The binder covered a patch of the Host attachment protein of Pseudomonadota where strands run alongside helices, with loops at the rim. It was a mixed surface, on which aromatic side chains lay among acidic and basic ones. The binder was an antibody Fv, numbered here sequentially along each chain. Its residues are marked VH or VL, and unmarked residues belong to the target.

The target sequence was: MYHGKPIWVLAANAGFAKLWTAASPSADLEEFKVFENPEARLHERDLTSDLPGRAFDSAGEGRHAMEQQVSPKKEIAIRFAQEIARYLIKNRDAMEKLYVAAGPEFLGLLRQSLNGNWDDDRLVEFSKDYTGLDGRALRSRLPDYL

The starting design was: VH: EVQLQESGPSLVKPSQTLSLTCSVTGDSSSIGLLSWIRKFPGNKLEYMGYIIAGGYAIYHPSLKSRISITRDTSKNQYYLQLNSVTTEDTATYYCASKLGDVWGAGTTVTVSS VL: DIVLTQSPATLSVTPGDSVSLSCRASQSVFSELHWYQQKSHESPRLLIKYASTSLSGIPSRFSGSGSGTDFTLSINSVETEDFGMYFCQQDFSNPITFGGGTKLEIK

All structures and effects on binding were computed, and none was measured.

In the starting model, VH Leu33, Tyr50 and Ile52 gathered around Phe32, while VH Ala53 rested on Thr21, Ala22 and Ala23. VL Glu32 and Asp91 formed salt bridges with Lys33, and VL Tyr50 lay along the strand from Val34 to Glu36. VL Phe30 and Phe92 covered the helix bearing Glu83. Each new design was made from the best so far, the incumbent, and compared with it.

The first design combined VL S31T with VL Y50D, and the predicted verdict was strongly destabilizing for binding. VL Ser31 had touched Pro38, and VL Tyr50 had lain against Val34, Phe35 and Glu36 while hydrogen bonding to the Val34 backbone. The variant could not be placed reliably on the target. Aspartate would remove the ring and bring negative charge near Glu36 and Glu83, a plausible cause, although the threonine may have contributed.

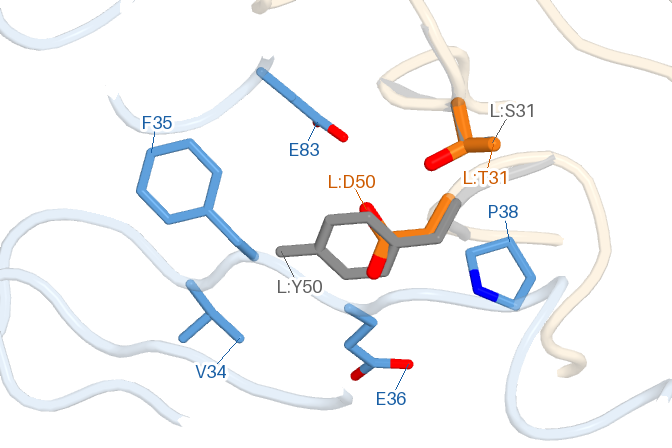
VL Y50D and S31T are overlaid on the earlier pose near Val34, Phe35, Glu36, Pro38 and Glu83, with old side chains gray, new ones orange and target residues blue. Here and below, any dashes link polar atoms that lie close in one sampled model; the text follows the consensus of the predictions, so the two can differ.

For the binder carrying VL F92L, predicted association was heavily disfavored relative to the incumbent. The phenylalanine had spread across Glu83, Arg86, Tyr87 and Lys90, and with leucine no dependable pose emerged. In this setting, the interface may have relied on the broad ring to cover the helix.

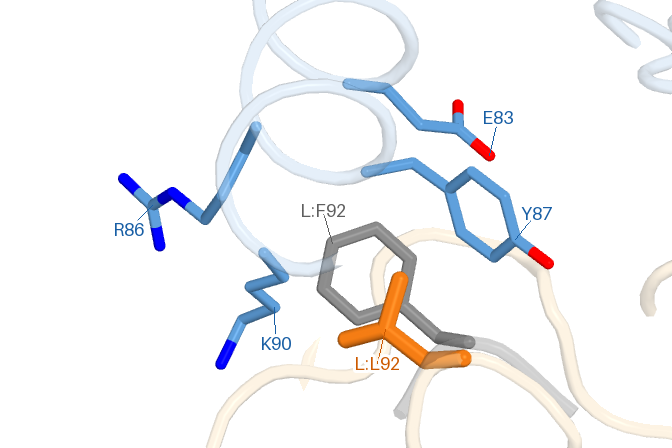
VL F92L is overlaid on the earlier pose beside Glu83, Arg86, Tyr87 and Lys90.

Against the incumbent, the design with VH L33K and VL S31E lost badly on predicted affinity. The contacts at stake were VH Leu33 with Phe32 and VL Ser31 with Pro38, and the new binding mode was uncertain. Lysine would put a charge into a nonpolar cluster, while glutamate would approach an already acidic stretch of the target. Either could have been responsible.

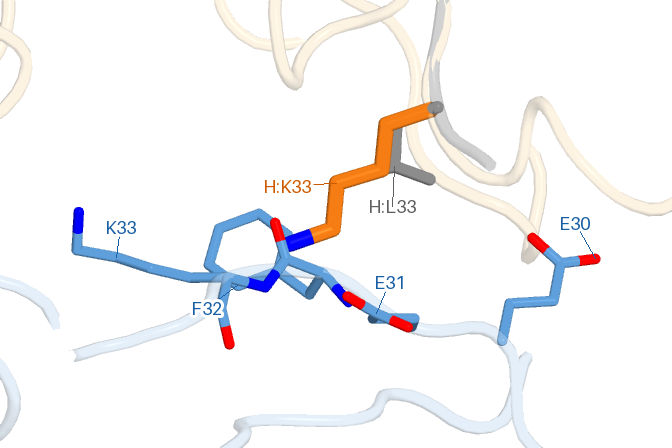
VH L33K is overlaid on the earlier pose near Glu30, Glu31, Phe32 and Lys33.

VH I52Y together with VL S31G was predicted to disfavor complex formation severely. No trustworthy arrangement replaced the one in which VH Ile52 met Phe32 and VL Ser31 met Pro38. Tyrosine may have been too large for its place, or glycine may have loosened the VL loop. The starting design remained the incumbent.

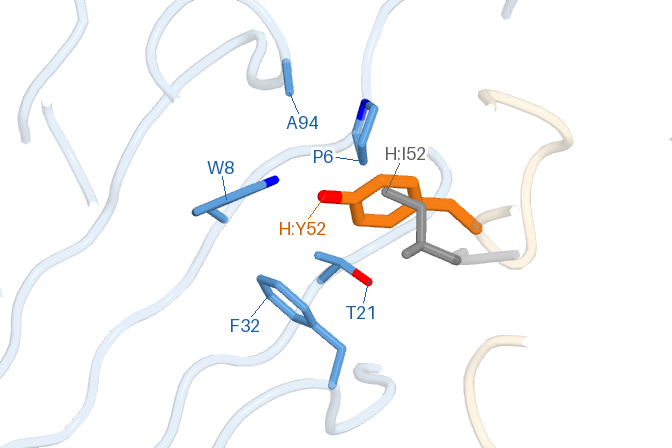
VH I52Y is shown among Pro6, Trp8, Thr21, Phe32 and Ala94.

The next mutation, VL Y50R, was computed to be stabilizing for binding. Arginine kept the packing on Phe35 and Glu36, exchanged the backbone hydrogen bond at Val34 for one at Glu36, and added a salt bridge to Glu83. Its length and positive charge apparently suited this acidic region, despite the nearness of Lys33. Elsewhere, VH Ile52 reached Pro6 and VH Lys98 reached Phe32, while VL Lys49 lost its salt bridge to Glu36 and VL Ser31 left Pro38. This design became the incumbent.

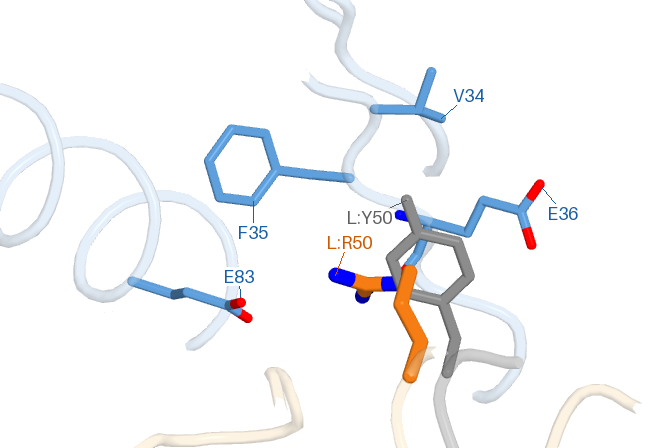
VL Y50R is shown with Val34, Phe35, Glu36 and Glu83.

With VH I58Y and VL D91S, modelled association was much less favorable than for the incumbent. VH Ile58 had only grazed Ala94, whereas VL Asp91 had held a salt bridge to Lys33. The variant had no well-supported pose. Loss of the charge pair offered the simpler explanation, but crowding by the tyrosine could not be excluded.

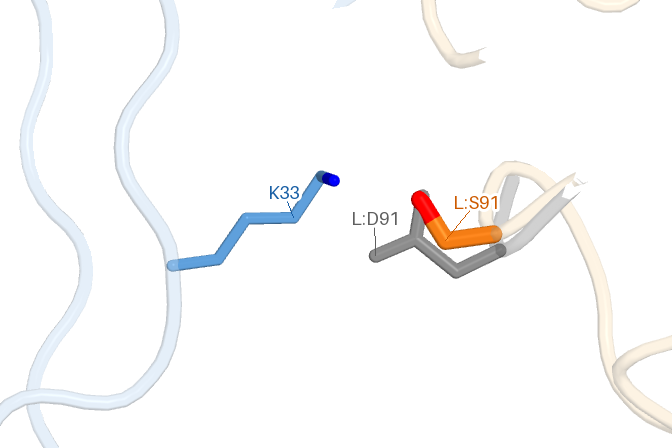
VL D91S is overlaid on the earlier pose opposite Lys33.

The VL F92W variant fell far behind the incumbent on predicted affinity. VL Phe92 had been resting on Arg86, Tyr87 and Lys90, and the tryptophan design could not be docked with confidence. The larger indole may not have fitted against the helix, so extra aromatic surface was no guarantee of better packing.

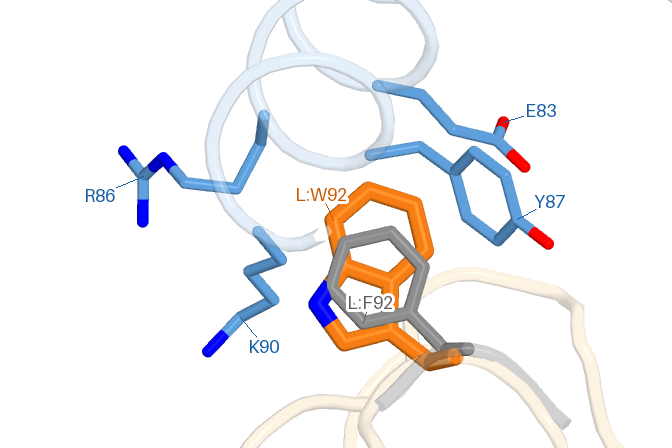
VL F92W is overlaid on the earlier pose beside Glu83, Arg86, Tyr87 and Lys90.

Pairing VH A53L with VL S93L likely disfavored complex formation, by a wide computed margin. VH Ala53 had sat against Thr21, Ala22 and Ala23, and VL Ser93 against Lys90. The leucines yielded no reliable complex. Both replaced small residues already touching the target, which suggested a lack of room at one site or both.

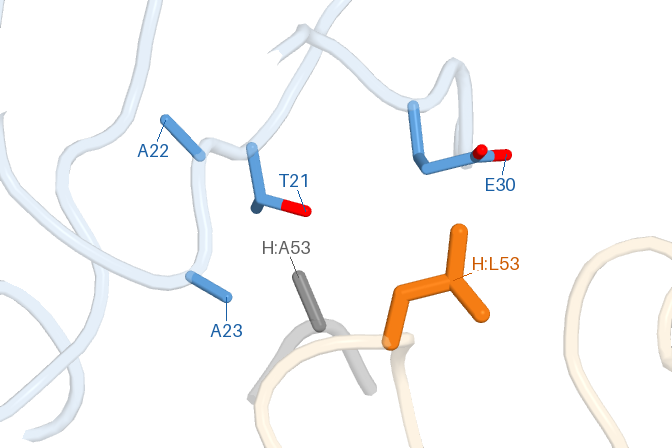
VH A53L is shown near Thr21, Ala22, Ala23 and Glu30.

For VH I31K with VL S93D, the predicted verdict was stabilizing. VH position 31 made no consistent target contact as either isoleucine or lysine. VL Asp93 preserved the serine's packing on Lys90 and added a salt bridge to it. That pairing was the likelier source of the gain, although the mutations were not tested separately. Both passed into the new incumbent.

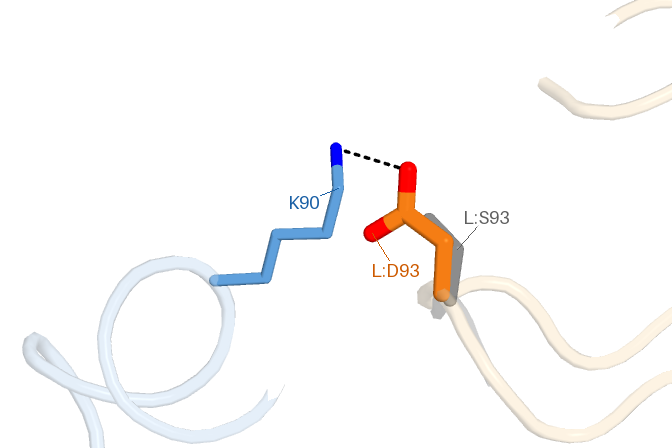
VL S93D is shown opposite Lys90.

For the binder carrying VL E32S and VL R50Y, association was predicted to be disfavored relative to the incumbent. At VL position 32, a salt bridge to Lys33 became a hydrogen bond, and the like-charge approach to Glu83 disappeared. The restored VL Tyr50 recovered its hydrogen bond to the Val34 backbone but gave up the salt bridge to Glu83. VL Thr53 gained a hydrogen bond to Glu36, while VL Asn94 lost one to Asn91. Given the earlier result at VL position 50, removal of the arginine probably accounted for much of the decline.

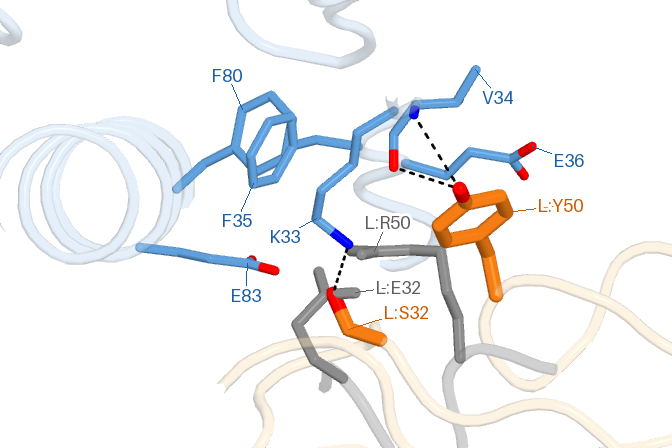
VL R50Y and E32S are shown with Lys33, Val34, Phe35, Glu36, Phe80 and Glu83.

VL F92L, now made in the incumbent bearing VH Lys31, VL Arg50 and VL Asp93, roughly tied on predicted affinity. Leucine retained Arg86 but withdrew from Tyr87 and Lys90, and VL Asn94 lost its hydrogen bond to Asn91. In exchange, Arg86 gained a hydrogen bond from VL Gln27 and a salt bridge from VL Asp93. These polar contacts, with the support of VL Arg50, may explain why a mutation so damaging in the starting design was now tolerated. It was not retained.

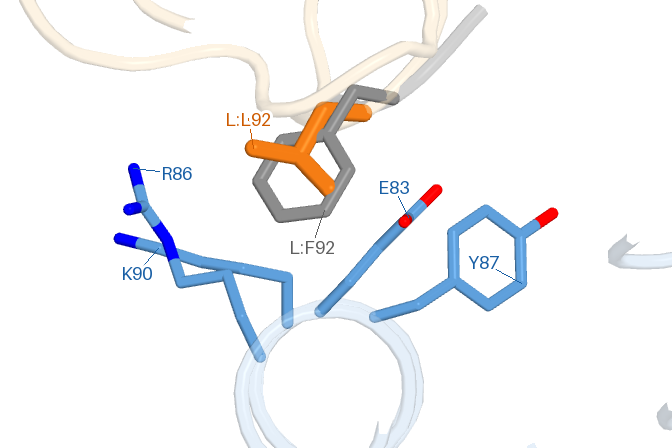
VL F92L is shown with Glu83, Arg86, Tyr87 and Lys90.

VL E32S combined with VL F92L was predicted to favor complex formation. VL Glu32 had paired with Lys33 at the price of lying near Glu83, whereas serine hydrogen bonded to Glu83 through both side chain and backbone. VL Leu92 packed on Arg86 and Tyr87, VL Gln27 and Asp93 again engaged Arg86, and VL Ser31 returned to Pro38. VL Phe30 left Arg86, and the bond from VL Asn94 to Asn91 was lost.

Since leucine alone had been neutral, the serine made the difference in this background, presumably by turning a repulsion into hydrogen bonding. Its earlier appearance beside VL Tyr50, where it bonded to Lys33, suggested that its value depended on its neighbors. Both mutations entered the incumbent.

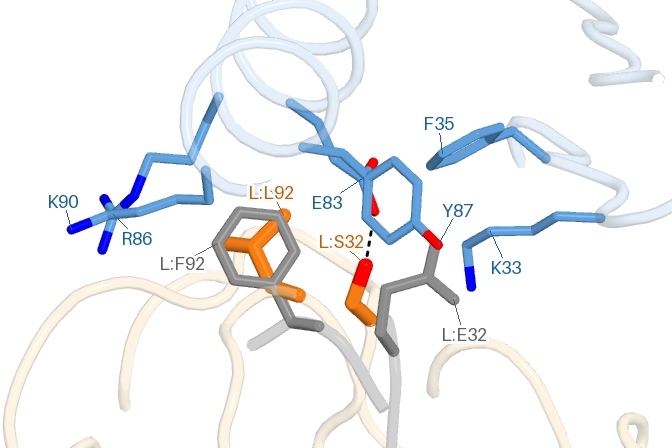
VL F92L and E32S are shown with Lys33, Phe35, Glu83, Arg86, Tyr87 and Lys90.

The mutation VH K98V was computed to be about neutral for binding. Lysine and valine each merely brushed Phe32, so neither charge nor length seemed to matter much there. The incumbent was kept.

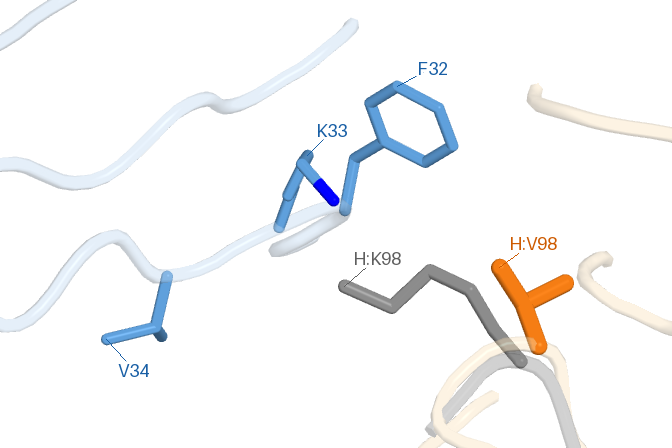
VH K98V is shown near Phe32, Lys33 and Val34.

With VH K31F and VL S52E, predicted association was on par with the incumbent. VH Lys31 had only skimmed Glu30 and Glu31, and phenylalanine found no lasting partner. VL Ser52 had been at the fringe of Pro38 and Leu42. Glutamate settled on Pro38, but VL Ser31 lost that same contact. The exchange apparently brought no net benefit, and neither mutation was carried forward.

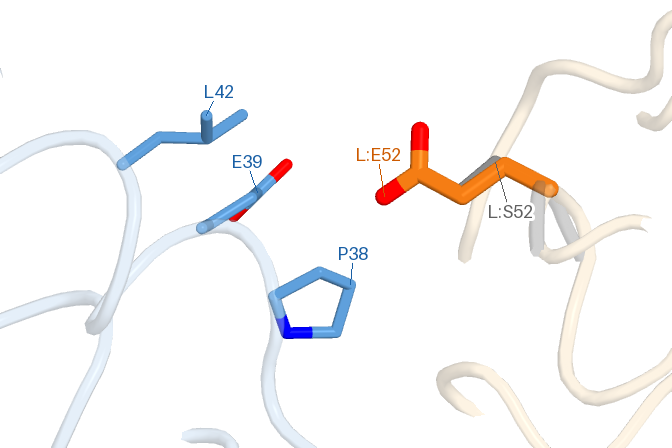
VL S52E is shown near Pro38, Glu39 and Leu42.

Against the incumbent, the design with VL F30Q and VL D91E lost heavily on predicted affinity. VL Phe30 had covered Gln82 and Glu83, whereas glutamine touched and hydrogen bonded to Glu83 only. VL Glu91 kept its charge but replaced the salt bridge to Lys33 with a backbone hydrogen bond. The binder shifted, breaking the contact of VL Gln27 with Arg86, that of VL Ser31 with Pro38, and the backbone bond of VL Ser32 to Glu83. New contacts, including a salt bridge from VL Arg50 to Glu36, evidently did not compensate. Either mutation could have driven the movement.

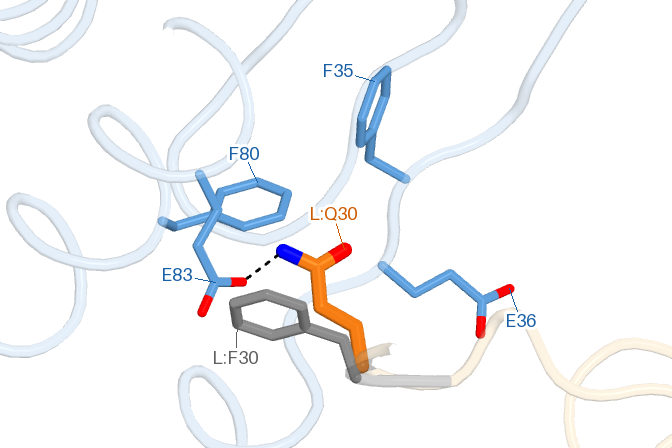
VL F30Q is shown near Phe35, Glu36, Phe80 and Glu83, with the old binder overlaid on the new pose.

VL K49H likely left complex formation essentially unaffected, according to the calculation. In the incumbent, this framework lysine had regained its salt bridge to Glu36, and histidine offered a hydrogen bond instead. A polar partner seemed sufficient, and the lysine stayed.

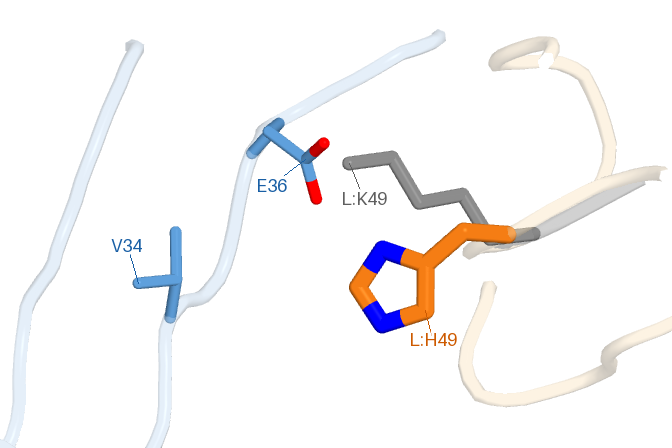
VL K49H is shown with Val34 and Glu36.

The best design overall therefore carried VH I31K and VL E32S, Y50R, F92L and S93D. It was predicted to bind far better than the starting design, with a confidently modelled interface.

Its sequence was: VH: EVQLQESGPSLVKPSQTLSLTCSVTGDSSSKGLLSWIRKFPGNKLEYMGYIIAGGYAIYHPSLKSRISITRDTSKNQYYLQLNSVTTEDTATYYCASKLGDVWGAGTTVTVSS VL: DIVLTQSPATLSVTPGDSVSLSCRASQSVFSSLHWYQQKSHESPRLLIKRASTSLSGIPSRFSGSGSGTDFTLSINSVETEDFGMYFCQQDLDNPITFGGGTKLEIK

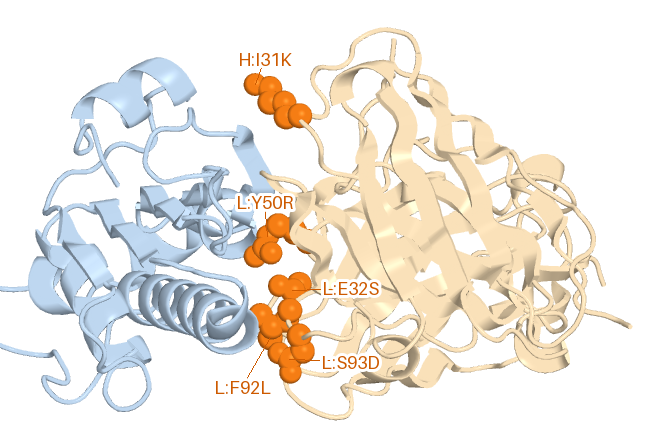
The final complex is shown with the target pale blue, the binder pale orange and the side chains that differ from the start as orange spheres.

Taken together, the predictions favored a compact hydrophobic contact from VH and closely matched polar contacts from VL. VH Leu33, Tyr50 and Ile52 enclosed Phe32, with small VH Ala53 beside Thr21 and Ala23. On the VL side, they favored a long cation at position 50 to reach Glu83, a small neutral hydrogen-bonding residue at 32 alongside it, and aspartates at 91 and 93 to meet Lys33 and the Arg86 and Lys90 pair. VL Phe30 covered the helix, and VL position 92 accepted leucine once the surrounding polar contacts were in place. VH positions 31 and 98 and VL positions 49 and 52 tolerated the changes tried.

The predictions argued against tryptophan at VL position 92. Less certainly, because the evidence came from paired mutations, they discouraged charge or added bulk around Phe32, leucine at VH position 53 or VL position 93, acid at VL position 50, and replacement of VL Phe30 or Asp91.